Client: The target is a HEAT repeat domain-containing protein from Nitrosospira multiformis: MTSQRKSEGSLNGKGESSQWLIKAADLYRANMVWKLFGTGASGQRLIEGLSSPNENVRTLAGMFLVQSGRKAIPLLEHELENRRNMPLVLTMLGDIGAAESEGKLRRHLDDSDPEAAKAANEALRALLFKQKMDSSANMESQRPPKE

The starting minibinder is: MIFFKEKLSKEEKELLFKIYRKEKENFKDAIENPDKYSDEEIEEEALNFLGAREFVLALKGFFPNTTEEEIDKIL

Co-folded model of the target and the binder:
């Protein structure tokens, strides 16, 4: 749980073009903890990446959270409750595609923020399409063979 | 990878390998000196090292003037 990193030696790259690599490395380390143990601290480090000024860092954090699937949903719902990164978070819930997010997405279809409302609409369509594809694959594999 | 459109610069490569070496050394120190670290600290250093290693692996093919065999030797 507690992580007091050794602070010997600086990892501060000095070029501005290199700062995103430091954050990306931080995200890769946090994602290892998140995948294996799911600690609140590691999940929160990924969530913080969604607010990075660097697009690569934001994209990477989003990828890691979406890849972790349903376990990211409580963290993403917390961001919605606090109205942080609303369009991005709603998009990510759609990308995860878990049925339990449908109600939350529907509640944001008429969000006062038009970008959040648009994201919720697109995310709901993505979630429903994914559920349709999953159901079709199951029905095909369950078809009995003909004589 | 979606966030990498071109090869890293020489400076970016050097920084990434500096980060990787630091995490590798931190983990090596933890496993070679277990009496200095709690079990939780050793586990965290292992995960930090594996995360840094995963990042380098994700960038295979994007390092300037570096073959994949040379990357494999560093890892």
């Amino acid at each position: 749980m507690t992580s007091q990193r050794k602070s010997e030696g600086s990892l501060n790259g000095k070029g501005e073009s290199s700062q995103w690599l430091i954050k990306a490395a931080d995200l890769y380390r946090a994602n290892m903890v998140w995948k294996l143990f799911g600690t609140g601290a590691s999940g929160q480090r990924l969530i913080e990446g969604l607010s990075s000024p660097n697009e690569n860092v934001r994209t990477l954090a989003g990828m890691f959270l979406v890849q972790s699937g349903r376990k990211a949903i409580p963290l993403l719902e917390h961001e919605l409750e606090n109205r942080r990164n609303m369009p991005l978070v709603l998009t990510m819930l759609g990308d995860i595609g878990a049925a339990e997010s449908e109600g939350k997405l529907r509640r944001h279809l008429d969000d006062s923020d038009p970008e959040a409302a648009k994201a919720a609409n697109e995310a709901l369509r993505a979630l429903l399409f994914k559920q349709k594809m999953d159901s079709s694959a199951n029905m095909e594999s369950q078809r009995p063979p003909k004589e | 990878m979606i966030f990498f459109k071109e090869k890293l610069s020489k400076e970016e490569k050097e920084l990434l390998f500096k980060i990787y070496r630091k995490e590798k050394e931190n983990f090596k120190d933890a496993i070679e000196n277990p009496d200095k670290y709690s079990d939780e600290e050793i586990e965290e250093e292992a995960l930090n090292f594996l995360g840094a290693r995963e990042f380098v692996l994700a960038l295979k093919g994007f390092f300037p003037n570096t073959t994949e065999e040379e990357i494999d030797k560093i890892l």

Consultant: All structures and effects on binding here are computed predictions, not laboratory measurements.

Client: How does the mutant with I19A, E23R, A52P and A58W fare?

Consultant: In the first helix, Ile19 rests against target Ile22 and Ala25, and Glu23 forms a salt bridge with target Arg29. In the second, Ala52 and Ala58 graze target Arg29 and Tyr28, respectively. The mutant ranks far lower, with no reliable placement. Charge repulsion or a proline-disrupted helix could be responsible, but the substitutions cannot be separated.

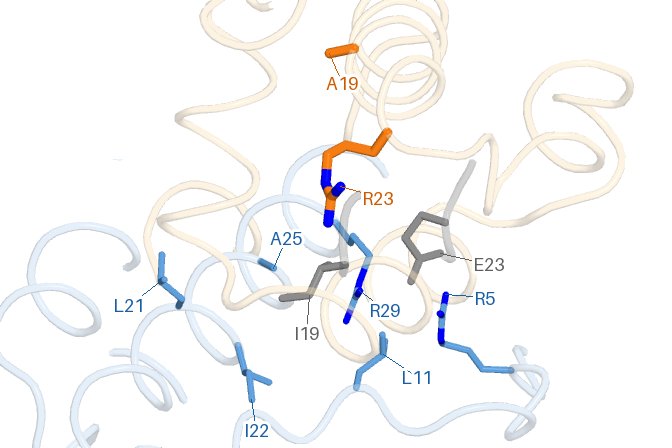
E23R and I19A overlaid on the starting pose near target Ile22, Ala25 and Arg29, with old side chains gray, new ones orange and target residues blue. The close-ups each come from a single predicted structure, whose polar contacts are dashed; the text follows the consensus of the predictions, so the two can differ.

Client: What about L50F, in the second helix?

Consultant: Leu50 lies against target Met32. The mutant is predicted to bind better and becomes the incumbent, the design to beat. Phe50 only brushes Met32, while binder Phe3 loses target Trp20 and binder Ile19 loses target Ala25, so the contacts don't explain the gain.

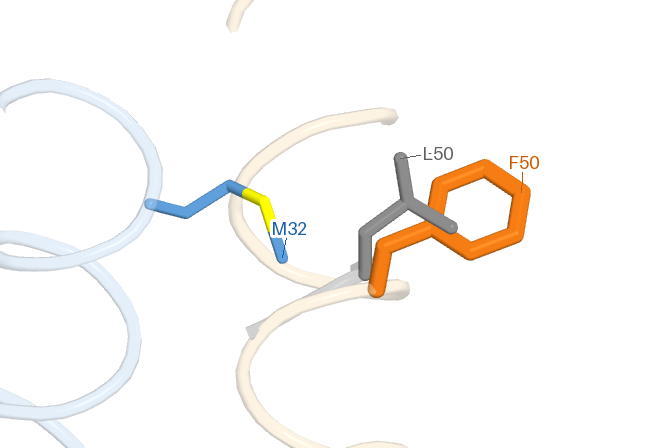
L50F beside target Met32.

Client: And K73E, in the third helix?

Consultant: Lys73 has no consistent contact with the target. Reversing its charge is expected to hurt greatly, and no dependable pose emerges. The cause may lie in the binder's own fold or overall charge.

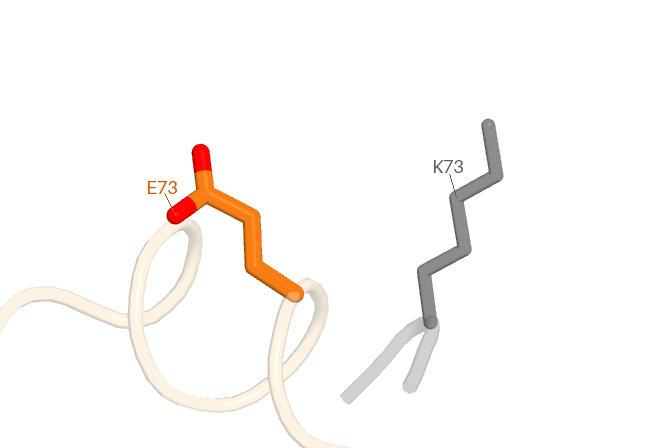
K73E overlaid on the incumbent's pose, with no target residue close enough to draw.

Client: Suppose we combine N26E, F50P, V56Y and I74L?

Consultant: Phe50 skims target Met32, and the other three make no lasting target contact. This mutant ranks far below the incumbent, its position uncertain. Proline in the middle of the second helix is a plausible culprit, though it is not tested alone.

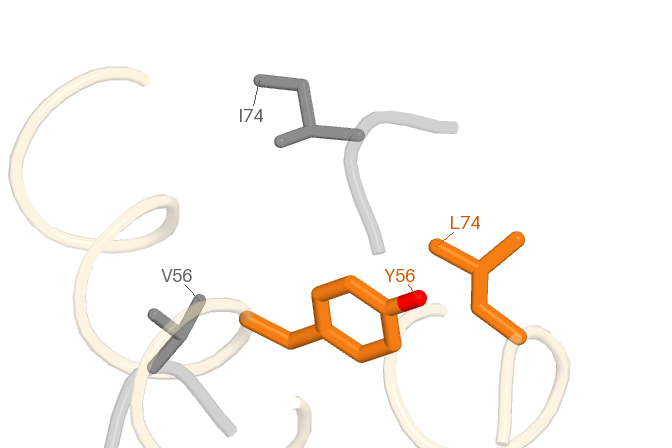
I74L and V56Y overlaid on the incumbent's pose, with no target residue nearby.

Client: What does E12L do?

Consultant: Glu12, in the first helix, hydrogen-bonds to target Trp20 and touches target Leu21. With leucine, the design is predicted to bind much worse and has no convincing pose. Leucine's side chain cannot accept a hydrogen bond, which suggests this polar link matters even among hydrophobic neighbours.

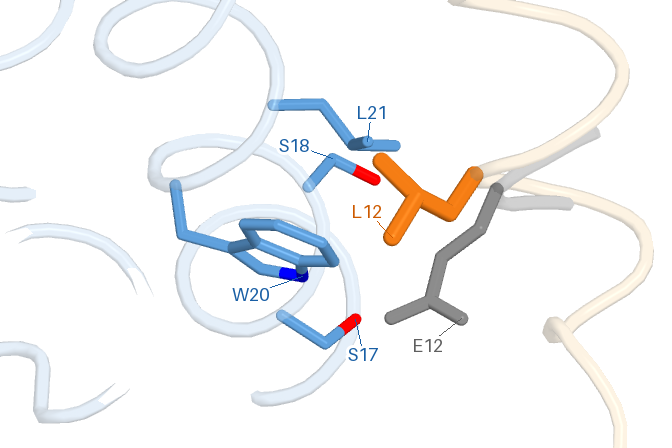
E12L overlaid on the incumbent's pose near target Trp20 and Leu21.

Client: How about I2V, F4R, E11I and E12Y?

Consultant: In the opening loop, Ile2 touches target Leu60, and Phe4 meets target Trp20 and Asn56. Glu11 grazes target Lys14, and Glu12 bonds to Trp20. The set is expected to hurt badly, leaving the placement unresolved. Replacing Glu12 may again contribute, as may putting a charge against Trp20.

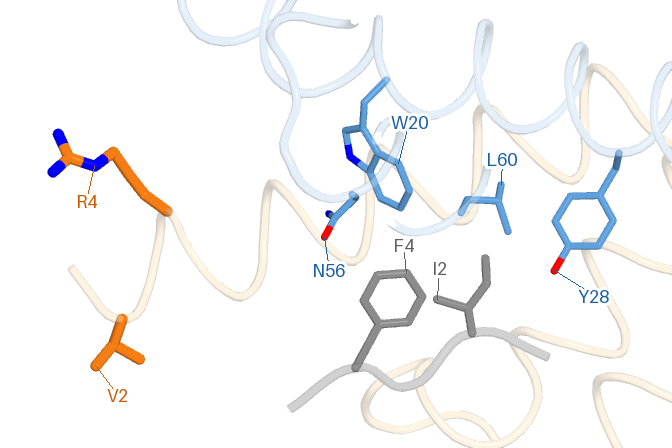
F4R and I2V overlaid on the incumbent's pose near target Trp20, Asn56 and Leu60.

Client: What happens with I2E, L15M, F55L and A58V?

Consultant: Ile2 touches target Leu60, and Leu15 contacts target Ser18, Leu21 and Ile22. Phe55, in the second helix, covers target Leu21, Ala24, Ala25 and Tyr28, while Ala58 skims that tyrosine. The mutant ranks much lower, without a trustworthy pose. Several hydrophobic contacts are altered together, so none can be singled out.

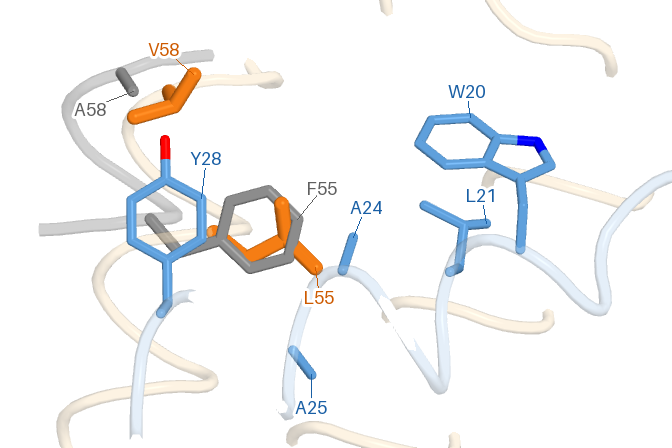
F55L and A58V near target Leu21, Ala24, Ala25 and Tyr28.

Client: And F55N alone?

Consultant: That replaces the ring covering target Leu21, Ala24, Ala25 and Tyr28. The design is predicted to bind far worse, and its placement is unclear. Asparagine is probably too short and polar for this hydrophobic patch.

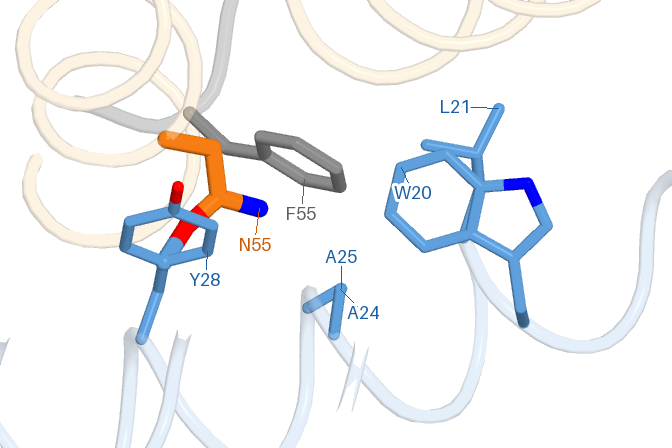
F55N facing target Leu21, Ala24, Ala25 and Tyr28.

Client: Where does E23L land?

Consultant: Glu23 supplies the salt bridge to target Arg29. The mutant ranks lower, with no firm pose. Leucine cannot pair with a positive charge, so losing the acid is the likely cost.

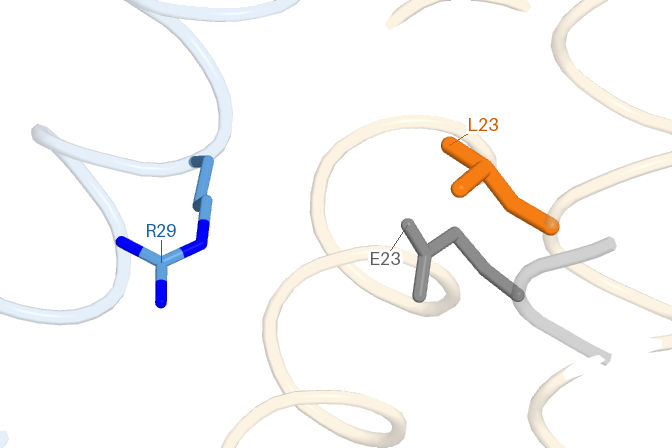
E23L beside target Arg29.

Client: What is the effect of L15P?

Consultant: Leu15 sits against target Ser18, Leu21 and Ile22. Proline is expected to hurt, and no reliable arrangement appears. It lacks the backbone NH used in helical hydrogen bonding, so it may distort the first helix as well as shorten the side chain.

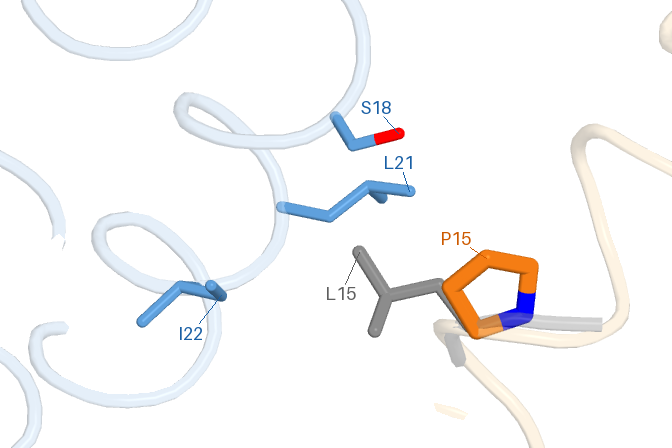
L15P overlaid on the incumbent's pose near target Ser18, Leu21 and Ile22.

Client: How do F4L, N26R, F55M and N65D do together?

Consultant: Phe4 contacts target Trp20 and Asn56, and Phe55 covers the patch from target Leu21 to Tyr28. Asn26, in the first helix, and Asn65, in a loop, have no regular target partner. This mutant is predicted to bind far better and becomes the incumbent.

Leu4 keeps Trp20, and Met55 keeps target Ala24, Ala25 and Tyr28. Arg26 and Asp65 make no consistent contact, but binder Lys5 gains a salt bridge with target Glu55. Flexible, nonpolar methionine may suit the patch in a way asparagine cannot, though no single substitution can take the credit.

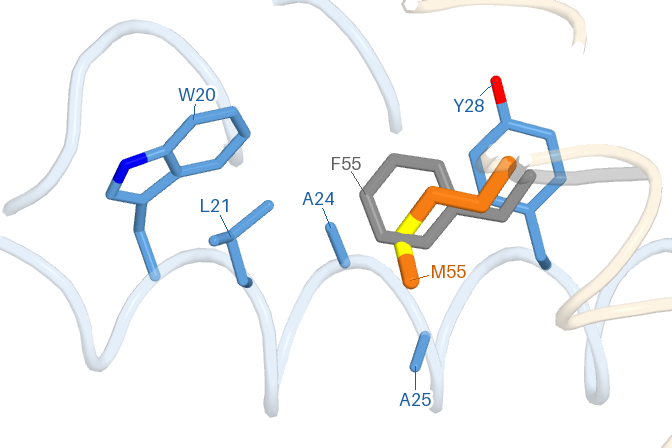
F55M facing target Ala24, Ala25 and Tyr28.

Client: What about L59F, in the second helix?

Consultant: Leu59 only just reaches target Leu21. The mutant ranks higher and takes over as incumbent. Phe59 lies against both Leu21 and target Trp20, so the larger ring probably fills space that leucine left open. Binder Phe3 also gains target Asn56, Thr59 and Leu60, while binder Ile2 loses Leu60.

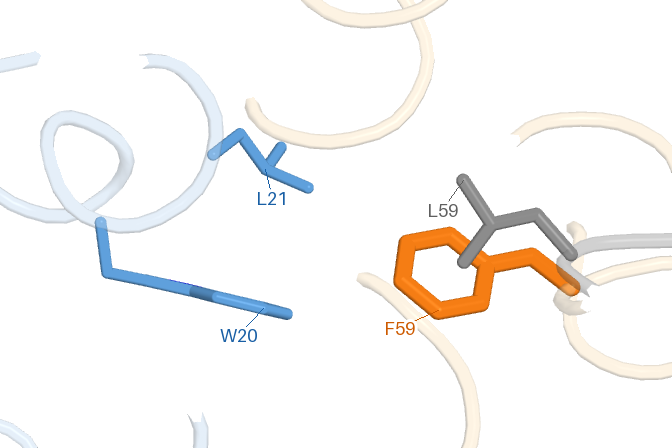
L59F beside target Trp20 and Leu21.

Client: Suppose we make F3E, E43F, F50L and E54Q?

Consultant: Phe3 rests on target Asn56, Thr59, Leu60 and Met63. Along the second helix, Glu43 meets target Phe37, Phe50 grazes target Met32, and Glu54 touches Met32 and target Tyr28. The combination is expected to hurt considerably.

Glu3 holds no stable contact, Phe43 keeps Phe37, Leu50 settles against Met32, and Gln54 keeps only Tyr28. Binder Ile2 regains Leu60, but binder Leu4 and Leu47 lose target Trp20 and Val33, respectively. Losing Phe3's ring may matter, though the mutant also undoes L50F.

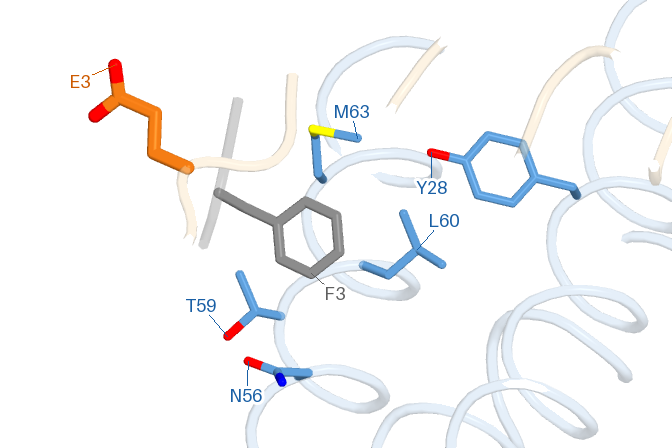
F3E near target Asn56, Thr59, Leu60 and Met63.

Client: And L15K?

Consultant: In the incumbent, Leu15 rests on target Ser18. Lysine ranks far lower. Yet it contacts target Ser18, Leu21 and Ile22, and hydrogen-bonds to the backbone of target Leu11. Binder Glu11 and Asn48 also gain hydrogen bonds, while binder Glu43 loses target Phe37. These mostly added contacts don't explain the drop, though partly burying a charge could be costly.

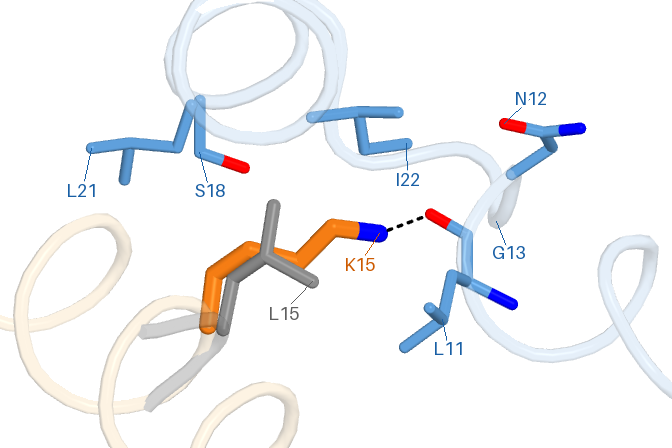
L15K among target Leu11, Ser18, Leu21 and Ile22.

Client: How does its neighbour respond to L16F?

Consultant: Leu16 makes only glancing contact with target Leu21. The mutant is predicted to bind much worse, with no credible pose. The bulkier ring may crowd the binder's own helices or the edge of the interface.

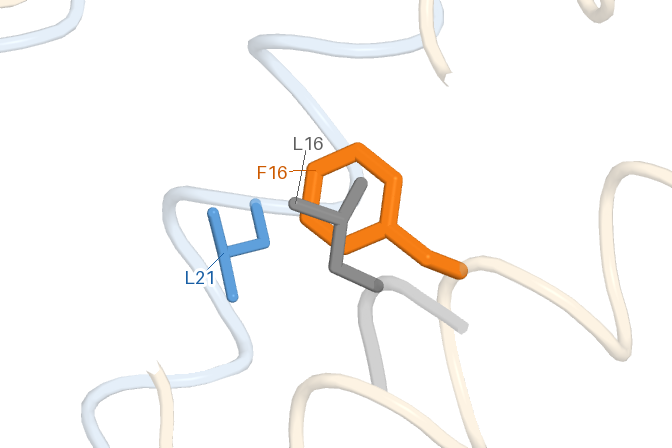
L16F near target Leu21.

Client: What about F3S, L8W, R26K and N48K?

Consultant: Phe3 covers target Asn56, Thr59, Leu60 and Met63, and Leu8, also in the loop, touches target Trp20. Arg26 now lies against target Arg5 despite their like charges. Asn48, in the second helix, touches Arg5 and hydrogen-bonds to target Arg29. The mutant ranks far lower.

The pose shifts, and Ser3 and Lys26 hold no lasting contacts. Trp8 reaches Trp20 and target Leu21, and Lys48 touches Arg29 without the hydrogen bond. Binder Leu4 moves from Trp20 to Asn56 and Thr59, and the second helix loses contacts with target Met32 and Phe37. Removing Phe3 is again a suspect, but is not isolated.

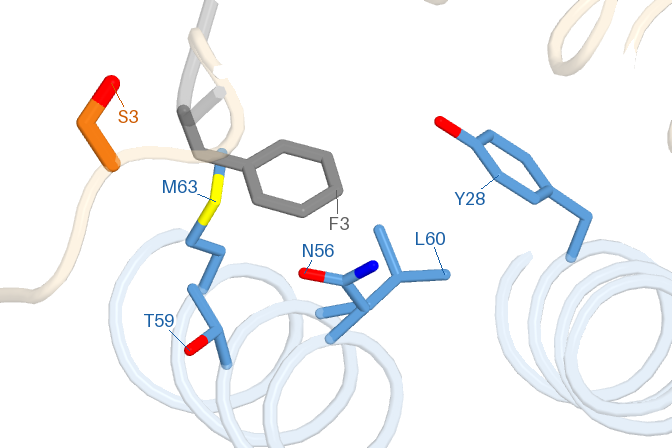
F3S near target Asn56, Thr59, Leu60 and Met63.

Client: Which design comes out best overall?

Consultant: The incumbent carrying F4L, N26R, L50F, F55M, L59F and N65D. It is predicted to bind far better than the starting design, with a confidently modelled interface. Its sequence is: MIFLKEKLSKEEKELLFKIYRKEKERFKDAIENPDKYSDEEIEEEALNFFGAREMVLAFKGFFPDTTEEEIDKIL

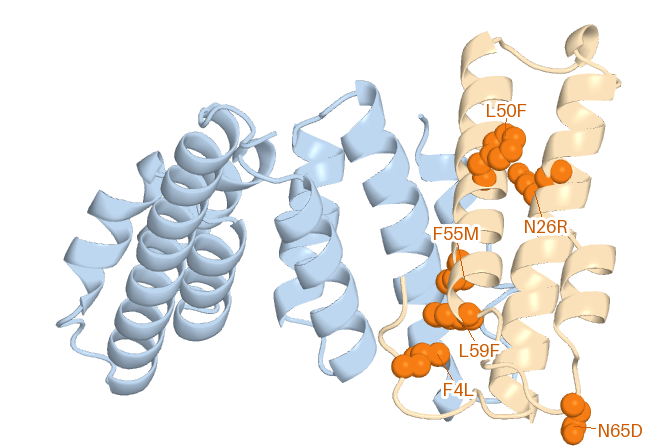
The whole final complex, with the target pale blue, the binder pale orange and side chains that differ from the start as orange spheres.

Client: What does this target want from a binder?

Consultant: The predictions favor hydrophobic coverage of the target's helical face. Binder Leu4, Leu8 and Phe59 gather around target Trp20, Met55 covers target Ala24, Ala25 and Tyr28, and Leu47 meets target Met32, Val33 and Phe37. Binder Phe3 covers a further patch around target Leu60, and Ile19 rests on target Ile22. Single substitutions support phenylalanine at binder positions 50 and 59 and leucine at 15 and 16.

They also favor well-placed polar partners. Binder Glu12 hydrogen-bonds to target Trp20 and Asn48 to target Arg29, while Glu23 and Glu45 pair with target Arg5 in the final model.

The predictions argue against leucine at binder position 12 or 23, lysine at 15, asparagine at 55 and proline within the contacting helices. Even away from the interface, they favor keeping binder Lys73 rather than reversing its charge.